The target is the ribonuclease VapC from Actinomycetota: MKVIDASAFIDSVSHGERGPALGLHLEDDLFAPDLLVSEVLAFLRRKLQQGKLTQAEADDLVQRFRRAPIEYLHTWPYAEQIWQWRHTMTAYDATYVALAADLGATLVTSDLRLARAAAGLVPVIAV

The starting binder is a nanobody of 122 residues: QVQLQESGGGLVQPGGSLTLSCAASGYTFSNYDMGWFRQAPGKENEGVAAISSSGRRTTYADSVKGRFTISRDNAKDTVYLRMNSLKPEDTAIYYCASGVFLGGYLFLLQYWGQGTQVTVSS

The site combines a target loop, roughly G16 to D28, with strands carrying K2, I4, V108 and I125. The binder's CDR3 reaches both regions, while CDR1 meets the strands and CDR2 the loop. Numbering is sequential along each chain and follows no antibody scheme. Every effect on binding described here, like every structure, comes from computation rather than experiment. Each candidate is made from, and compared with, the best binder so far, called the template.

The first candidate is F101Y's position paired with a second CDR3 site: F101->Y + L108->I. F101 rests on target H25 and L26, and L108 shares a backbone hydrogen bond with target R18. With both installed, the binder is predicted to be far superior and becomes the template. Y101 hydrogen-bonds to target K2 through its backbone and to the target L24 backbone through its hydroxyl, while I108 only grazes target S12. The hydroxyl may help anchor the loop, but this pair cannot apportion credit.

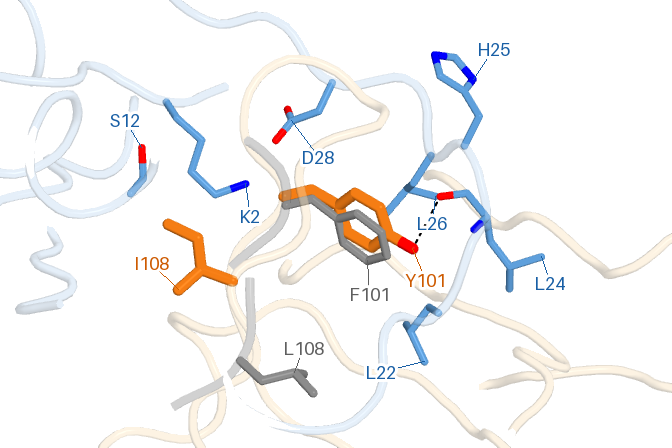
F101->Y + L108->I near target K2, S12 and L24 to L26, with old side chains gray, new ones orange and target residues blue. These views use one predicted model apiece and draw its polar contacts as dashes; some don't hold up in repeat predictions, and the text doesn't count them.

Next comes N31->I + R57->S + Y105->G + L109->W. N31 touches target I125, R57 contacts target E27 and forms a salt bridge with target D29, Y105 brushes target H25, and L109 lies along target R18 to P20. The set is predicted to enhance binding and is carried forward. I31 spreads over target T106, P123 and I125, S57 still holds target E27, and the backbones of G105 and W109 bond to target H25 and R18, respectively. Nonpolar cover and closer backbone approach may both contribute.

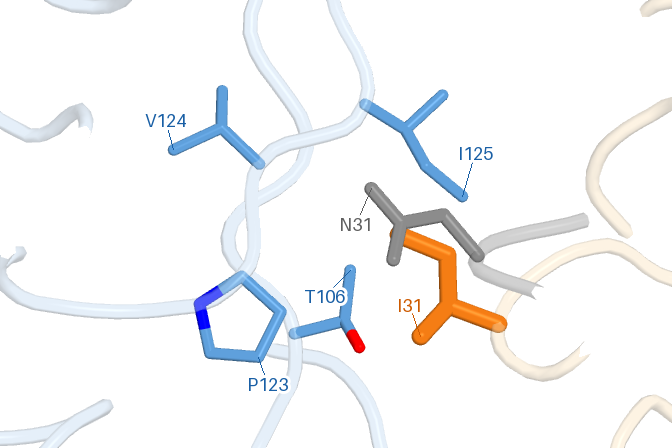
N31->I beside target T106, P123 and I125.

In S57->T + V100->A + G104->R + I108->P, the outgoing S57 holds target E27, V100 sits against target K2, V108 and I125, G104 skims target H25 and P69, and I108 meets target R18 and V127. The computed verdict is destabilizing for binding, so the template stands. A100 keeps the same partners, T57 adds target L26 and R104 leans on target H25, but P108 has no lasting contact. Less nonpolar bulk or a stiffened CDR3 could be responsible.

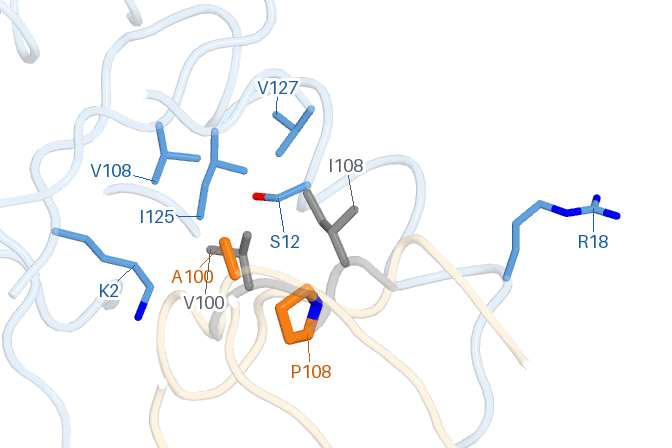
V100->A + I108->P with target K2, R18, V108, I125 and V127.

T59->A shortens a CDR2 residue that lies across target L24 to L26 and bonds to the target H25 backbone. Next to the template, this variant is predicted to bind about equally well, and it is not adopted. A59 retains only target L24, which suggests that the threonine's other contacts bring little net benefit.

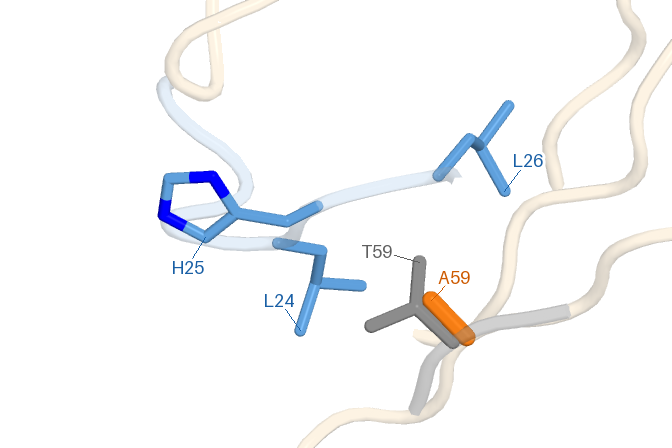
T59->A beside target L24, H25 and L26.

F107->W enlarges a CDR3 ring that touches target L22 and L26. Incorporating it is expected to boost affinity, and this candidate becomes the template. W107 lies against target A21 and L26, bonds to the target L24 backbone, and pairs its own backbone with that of target E17. The indole probably suits this loop because it combines a broad nonpolar face with an NH donor that phenylalanine lacks.

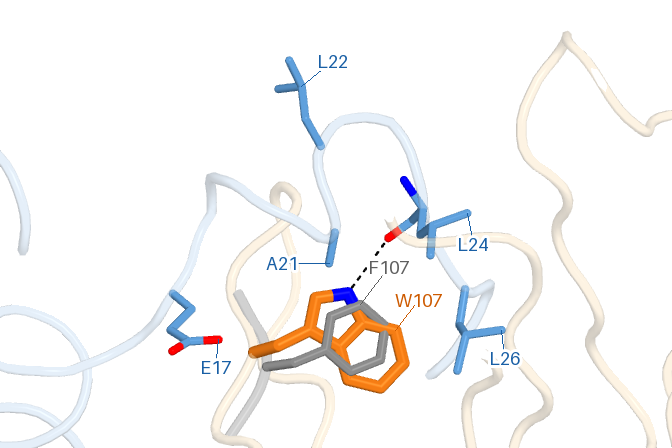
F107->W among target E17, A21, L22, L24 and L26.

G105->D adds a charge where the binder's backbone bonds to target H25. In the model, this leaves the binder about as sticky as before, and glycine stays. D105 only brushes target R18 and H25, but the neighboring G104 backbone takes over the bond to target H25, perhaps compensating.

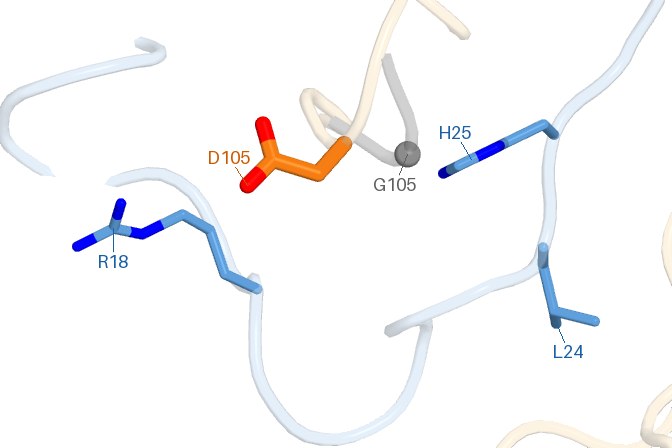
G105->D near target R18, L24 and H25.

I51->F + L106->A alters a CDR2 residue at the edge of target L26 and a CDR3 leucine nestled against target S12, G16 and R18. With these installed, the binder is predicted to be inferior, and neither is kept. F51 remains peripheral, while A106 makes no consistent contact. Lost leucine packing is a plausible cause, though it is not tested alone.

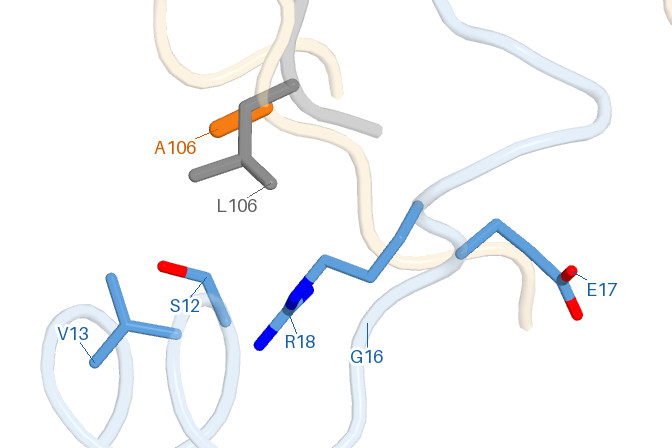
L106->A facing target S12, G16 and R18.

S57->K replaces the serine that touches target E27 and bonds to its backbone. The prediction is reduced binding, so serine remains. K57 still touches target E27 but loses the hydrogen bond. A positive charge beside an acidic residue apparently does not make up for the fit of a short polar side chain.

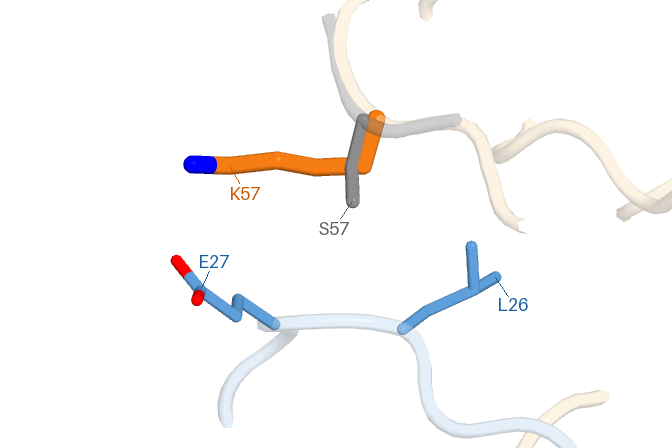
S57->K beside target L26 and E27.

Y32->N + Y101->F changes two tyrosines. Y32 rests on target I125, while Y101 covers target H25 and L26 and hydrogen-bonds to target H25 and K2. The pair is computed to be strongly destabilizing for binding and is set aside. N32 scarcely reaches target I125, and F101 keeps its packing but loses the bond to target H25. Either loss could matter.

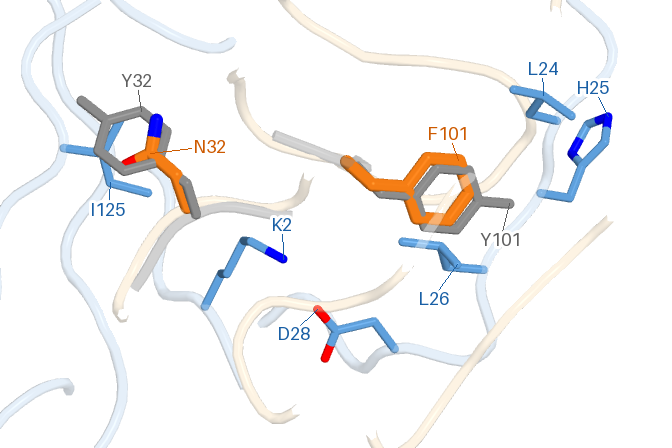
Y32->N + Y101->F with target K2, H25, L26 and I125.

I51->A + T58->I concerns two CDR2 residues that hardly reach target L26. The variant is predicted to bind about as well as the template, which is retained. Both new side chains stay at the margin, probably too far out to matter much.

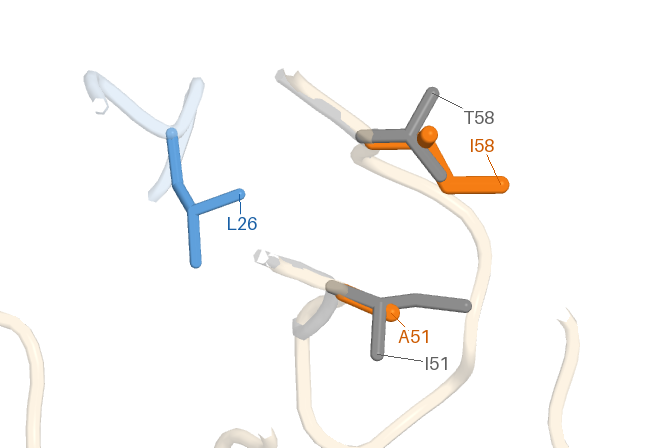
I51->A + T58->I near target L26.

Y101->T + G104->Y removes the ring lying on target H25 and L26 and adds one where the binder's backbone bonds to target R18. Incorporating both is expected to reduce affinity sharply, and they are dropped. T101 keeps only target L26, and Y104 meets target P69 in place of R18. The new ring evidently does not repay the combined losses.

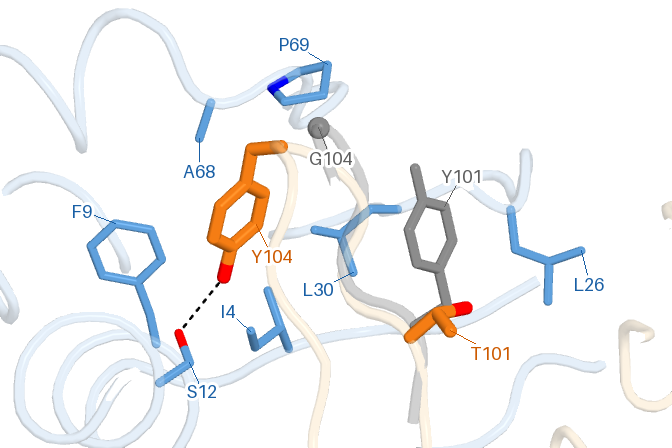
Y101->T + G104->Y with target L26, A68 and P69.

In L102->V + W107->F, the leucine contacts target I4, and the tryptophan spans target E17, A21, L24 and L26. The pair renders the modelled binder much less sticky, so the template holds. V102 touches target I4 and S12, but F107 keeps only target L26. This agrees with the earlier preference for tryptophan, although valine may share the blame.

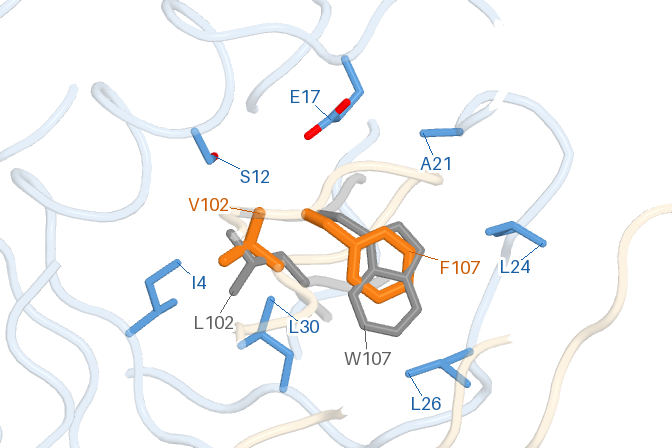
L102->V + W107->F with target I4, S12, E17, A21, L24 and L26.

L102->I changes only the shape of the side chain against target I4. With it installed, the binder is predicted to be inferior, and leucine stays. I102 adds target S12, yet Y101 loses its bond to target K2 and L106 leaves target G16 and R18. Branching next to the backbone, a feature valine shares, may displace the rest of CDR3.

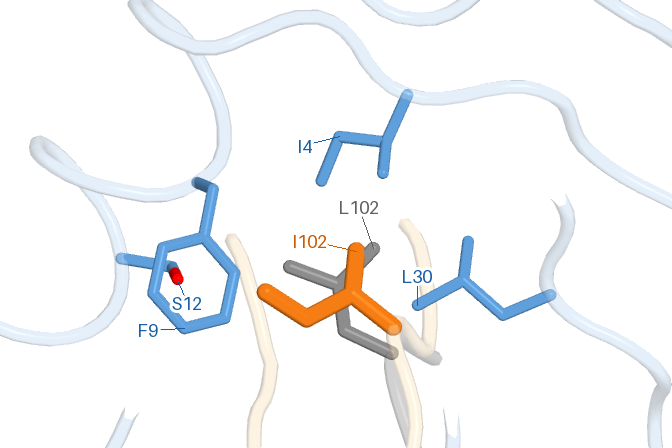
L102->I among target I4, F9, S12 and L30.

Y101->F alone removes the hydroxyl that bonds to target H25. Predicted binding falls steeply, and tyrosine is retained. The ring still covers target H25 and L26, but that bond is gone, as are the links from binder F37, G47 and G104 to target A21, P20 and R18, respectively. This comparison isolates the hydroxyl, which seems to help position the target loop across the wider interface.

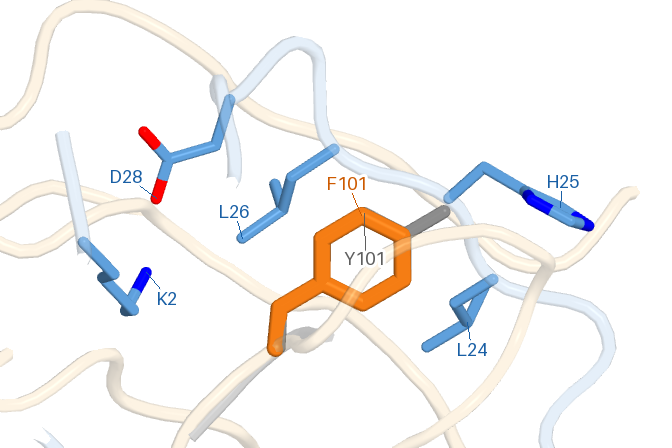
Y101->F beside target K2, H25 and L26.

I31->T + S57->R + Y101->F + G105->Y involves all three CDRs. I31 covers target P123 and I125, S57 holds target E27, and Y101 and G105 bond to target H25. The computed verdict is strongly destabilizing, and nothing is kept. T31 makes only glancing contact, R57 preserves the serine's contacts, and F101 and Y105 lie against the target loop without their predecessors' hydrogen bonds. Y101->F is costly by itself, so the others' effects remain uncertain.

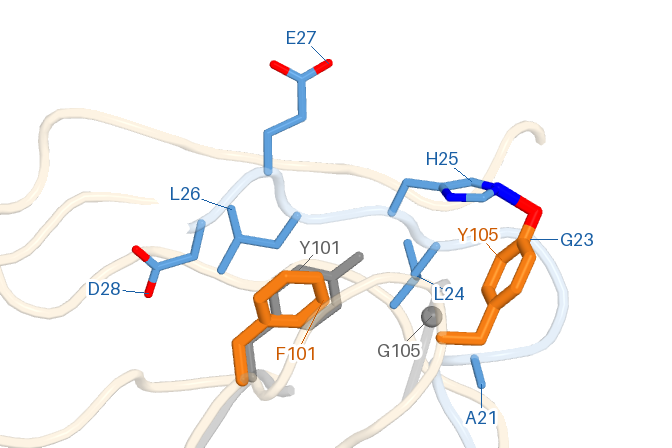
Y101->F + G105->Y along target G23 to D28.

I31->L + V100->W + L102->Y + G103->M mainly affects residues facing the strands. I31 meets target P123 and I125, V100 target K2, V108 and I125, and L102 target I4, while G103 skims target P69. The variant is predicted to bind far worse than the template and is discarded. The model cannot place it reliably on the target, so no contacts explain the result, and crowding by the larger side chains is only a guess.

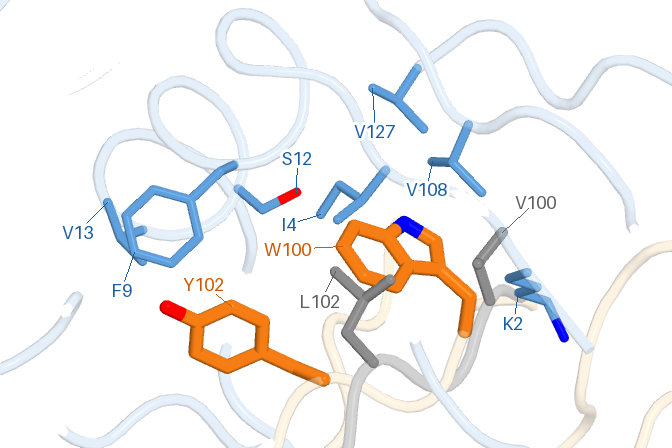
V100->W + L102->Y with target K2, I4 and V108.

In S57->G + Y101->L + I108->L + W109->Y, the outgoing S57 and Y101 bond to target E27 and H25, respectively, I108 touches target S12 and V127, and W109 grazes target E17 and A21. Incorporating the set is expected to reduce affinity greatly, leaving the template unchanged. L108 keeps the same partners and Y109 stays marginal, but G57 and L101 lose their hydrogen bonds, a likely though unisolated cause.

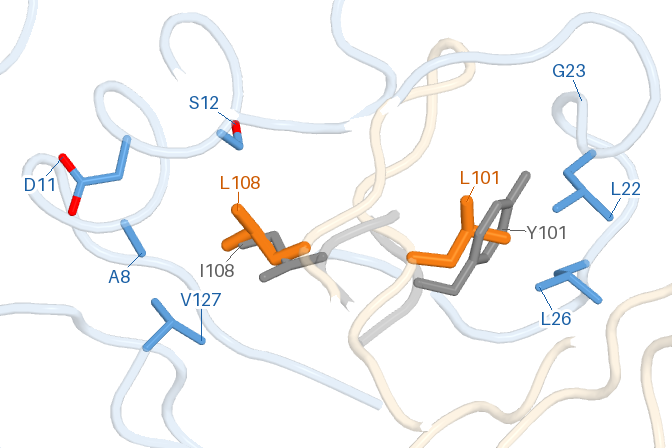
Y101->L + I108->L near target S12, L26 and V127.

S57->N puts an amide in place of the hydroxyl bonded to the target E27 backbone. It renders the modelled binder less sticky and is not kept. N57 makes the same contacts, so these do not explain the decline. Farther away, Y101 loses its bonds to target K2 and H25, hinting that the longer side chain shifts the binder.

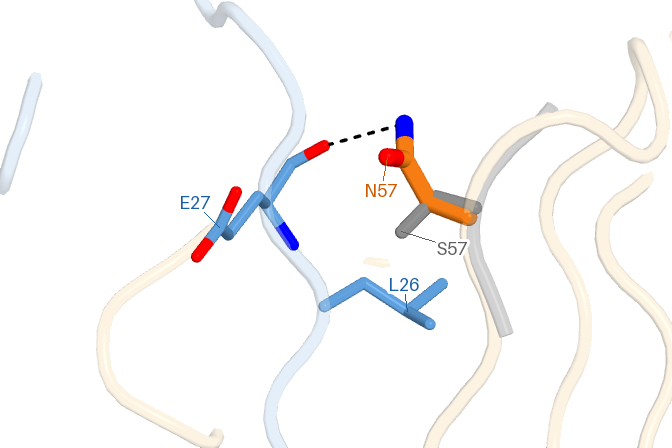
S57->N beside target L26 and E27.

The best design is the template formed by the fifth candidate. It carries N31->I + R57->S + F101->Y + Y105->G + F107->W + L108->I + L109->W and is predicted to bind far better than the starting nanobody, with a confidently modelled interface.

Its sequence is: QVQLQESGGGLVQPGGSLTLSCAASGYTFSIYDMGWFRQAPGKENEGVAAISSSGRSTTYADSVKGRFTISRDNAKDTVYLRMNSLKPEDTAIYYCASGVYLGGGLWIWQYWGQGTQVTVSS

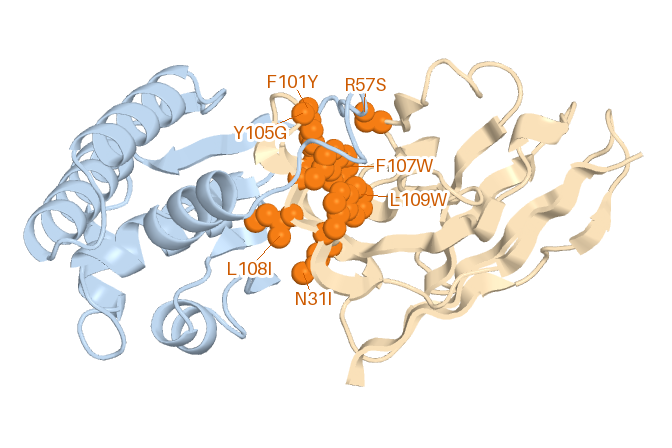
The whole final complex, with the target pale blue, the binder pale orange and side chains that differ from the start as orange spheres.

Against this target, the predictions favor aromatic side chains that can also hydrogen-bond to the loop around target L24 to L26: tyrosine at binder position 101 above all, and tryptophan at 107. Single substitutions also favor leucine over isoleucine at 102, facing target I4, and serine over lysine or asparagine at 57, facing target E27. Grouped substitutions give weaker support for nonpolar contact by binder I31, Y32 and V100 around target I125, and by binder L106 and I108 near target S12. Binder D33 forms a salt bridge with target K2 but is never varied.

Binder positions 51, 58, 59 and 105 tolerate some change without predicted gain. The predictions argue against removing the polar groups from the rings at 101 and 107, lengthening the side chain at 57 and, less certainly, trimming 106 or adding several bulky residues at 100 to 103.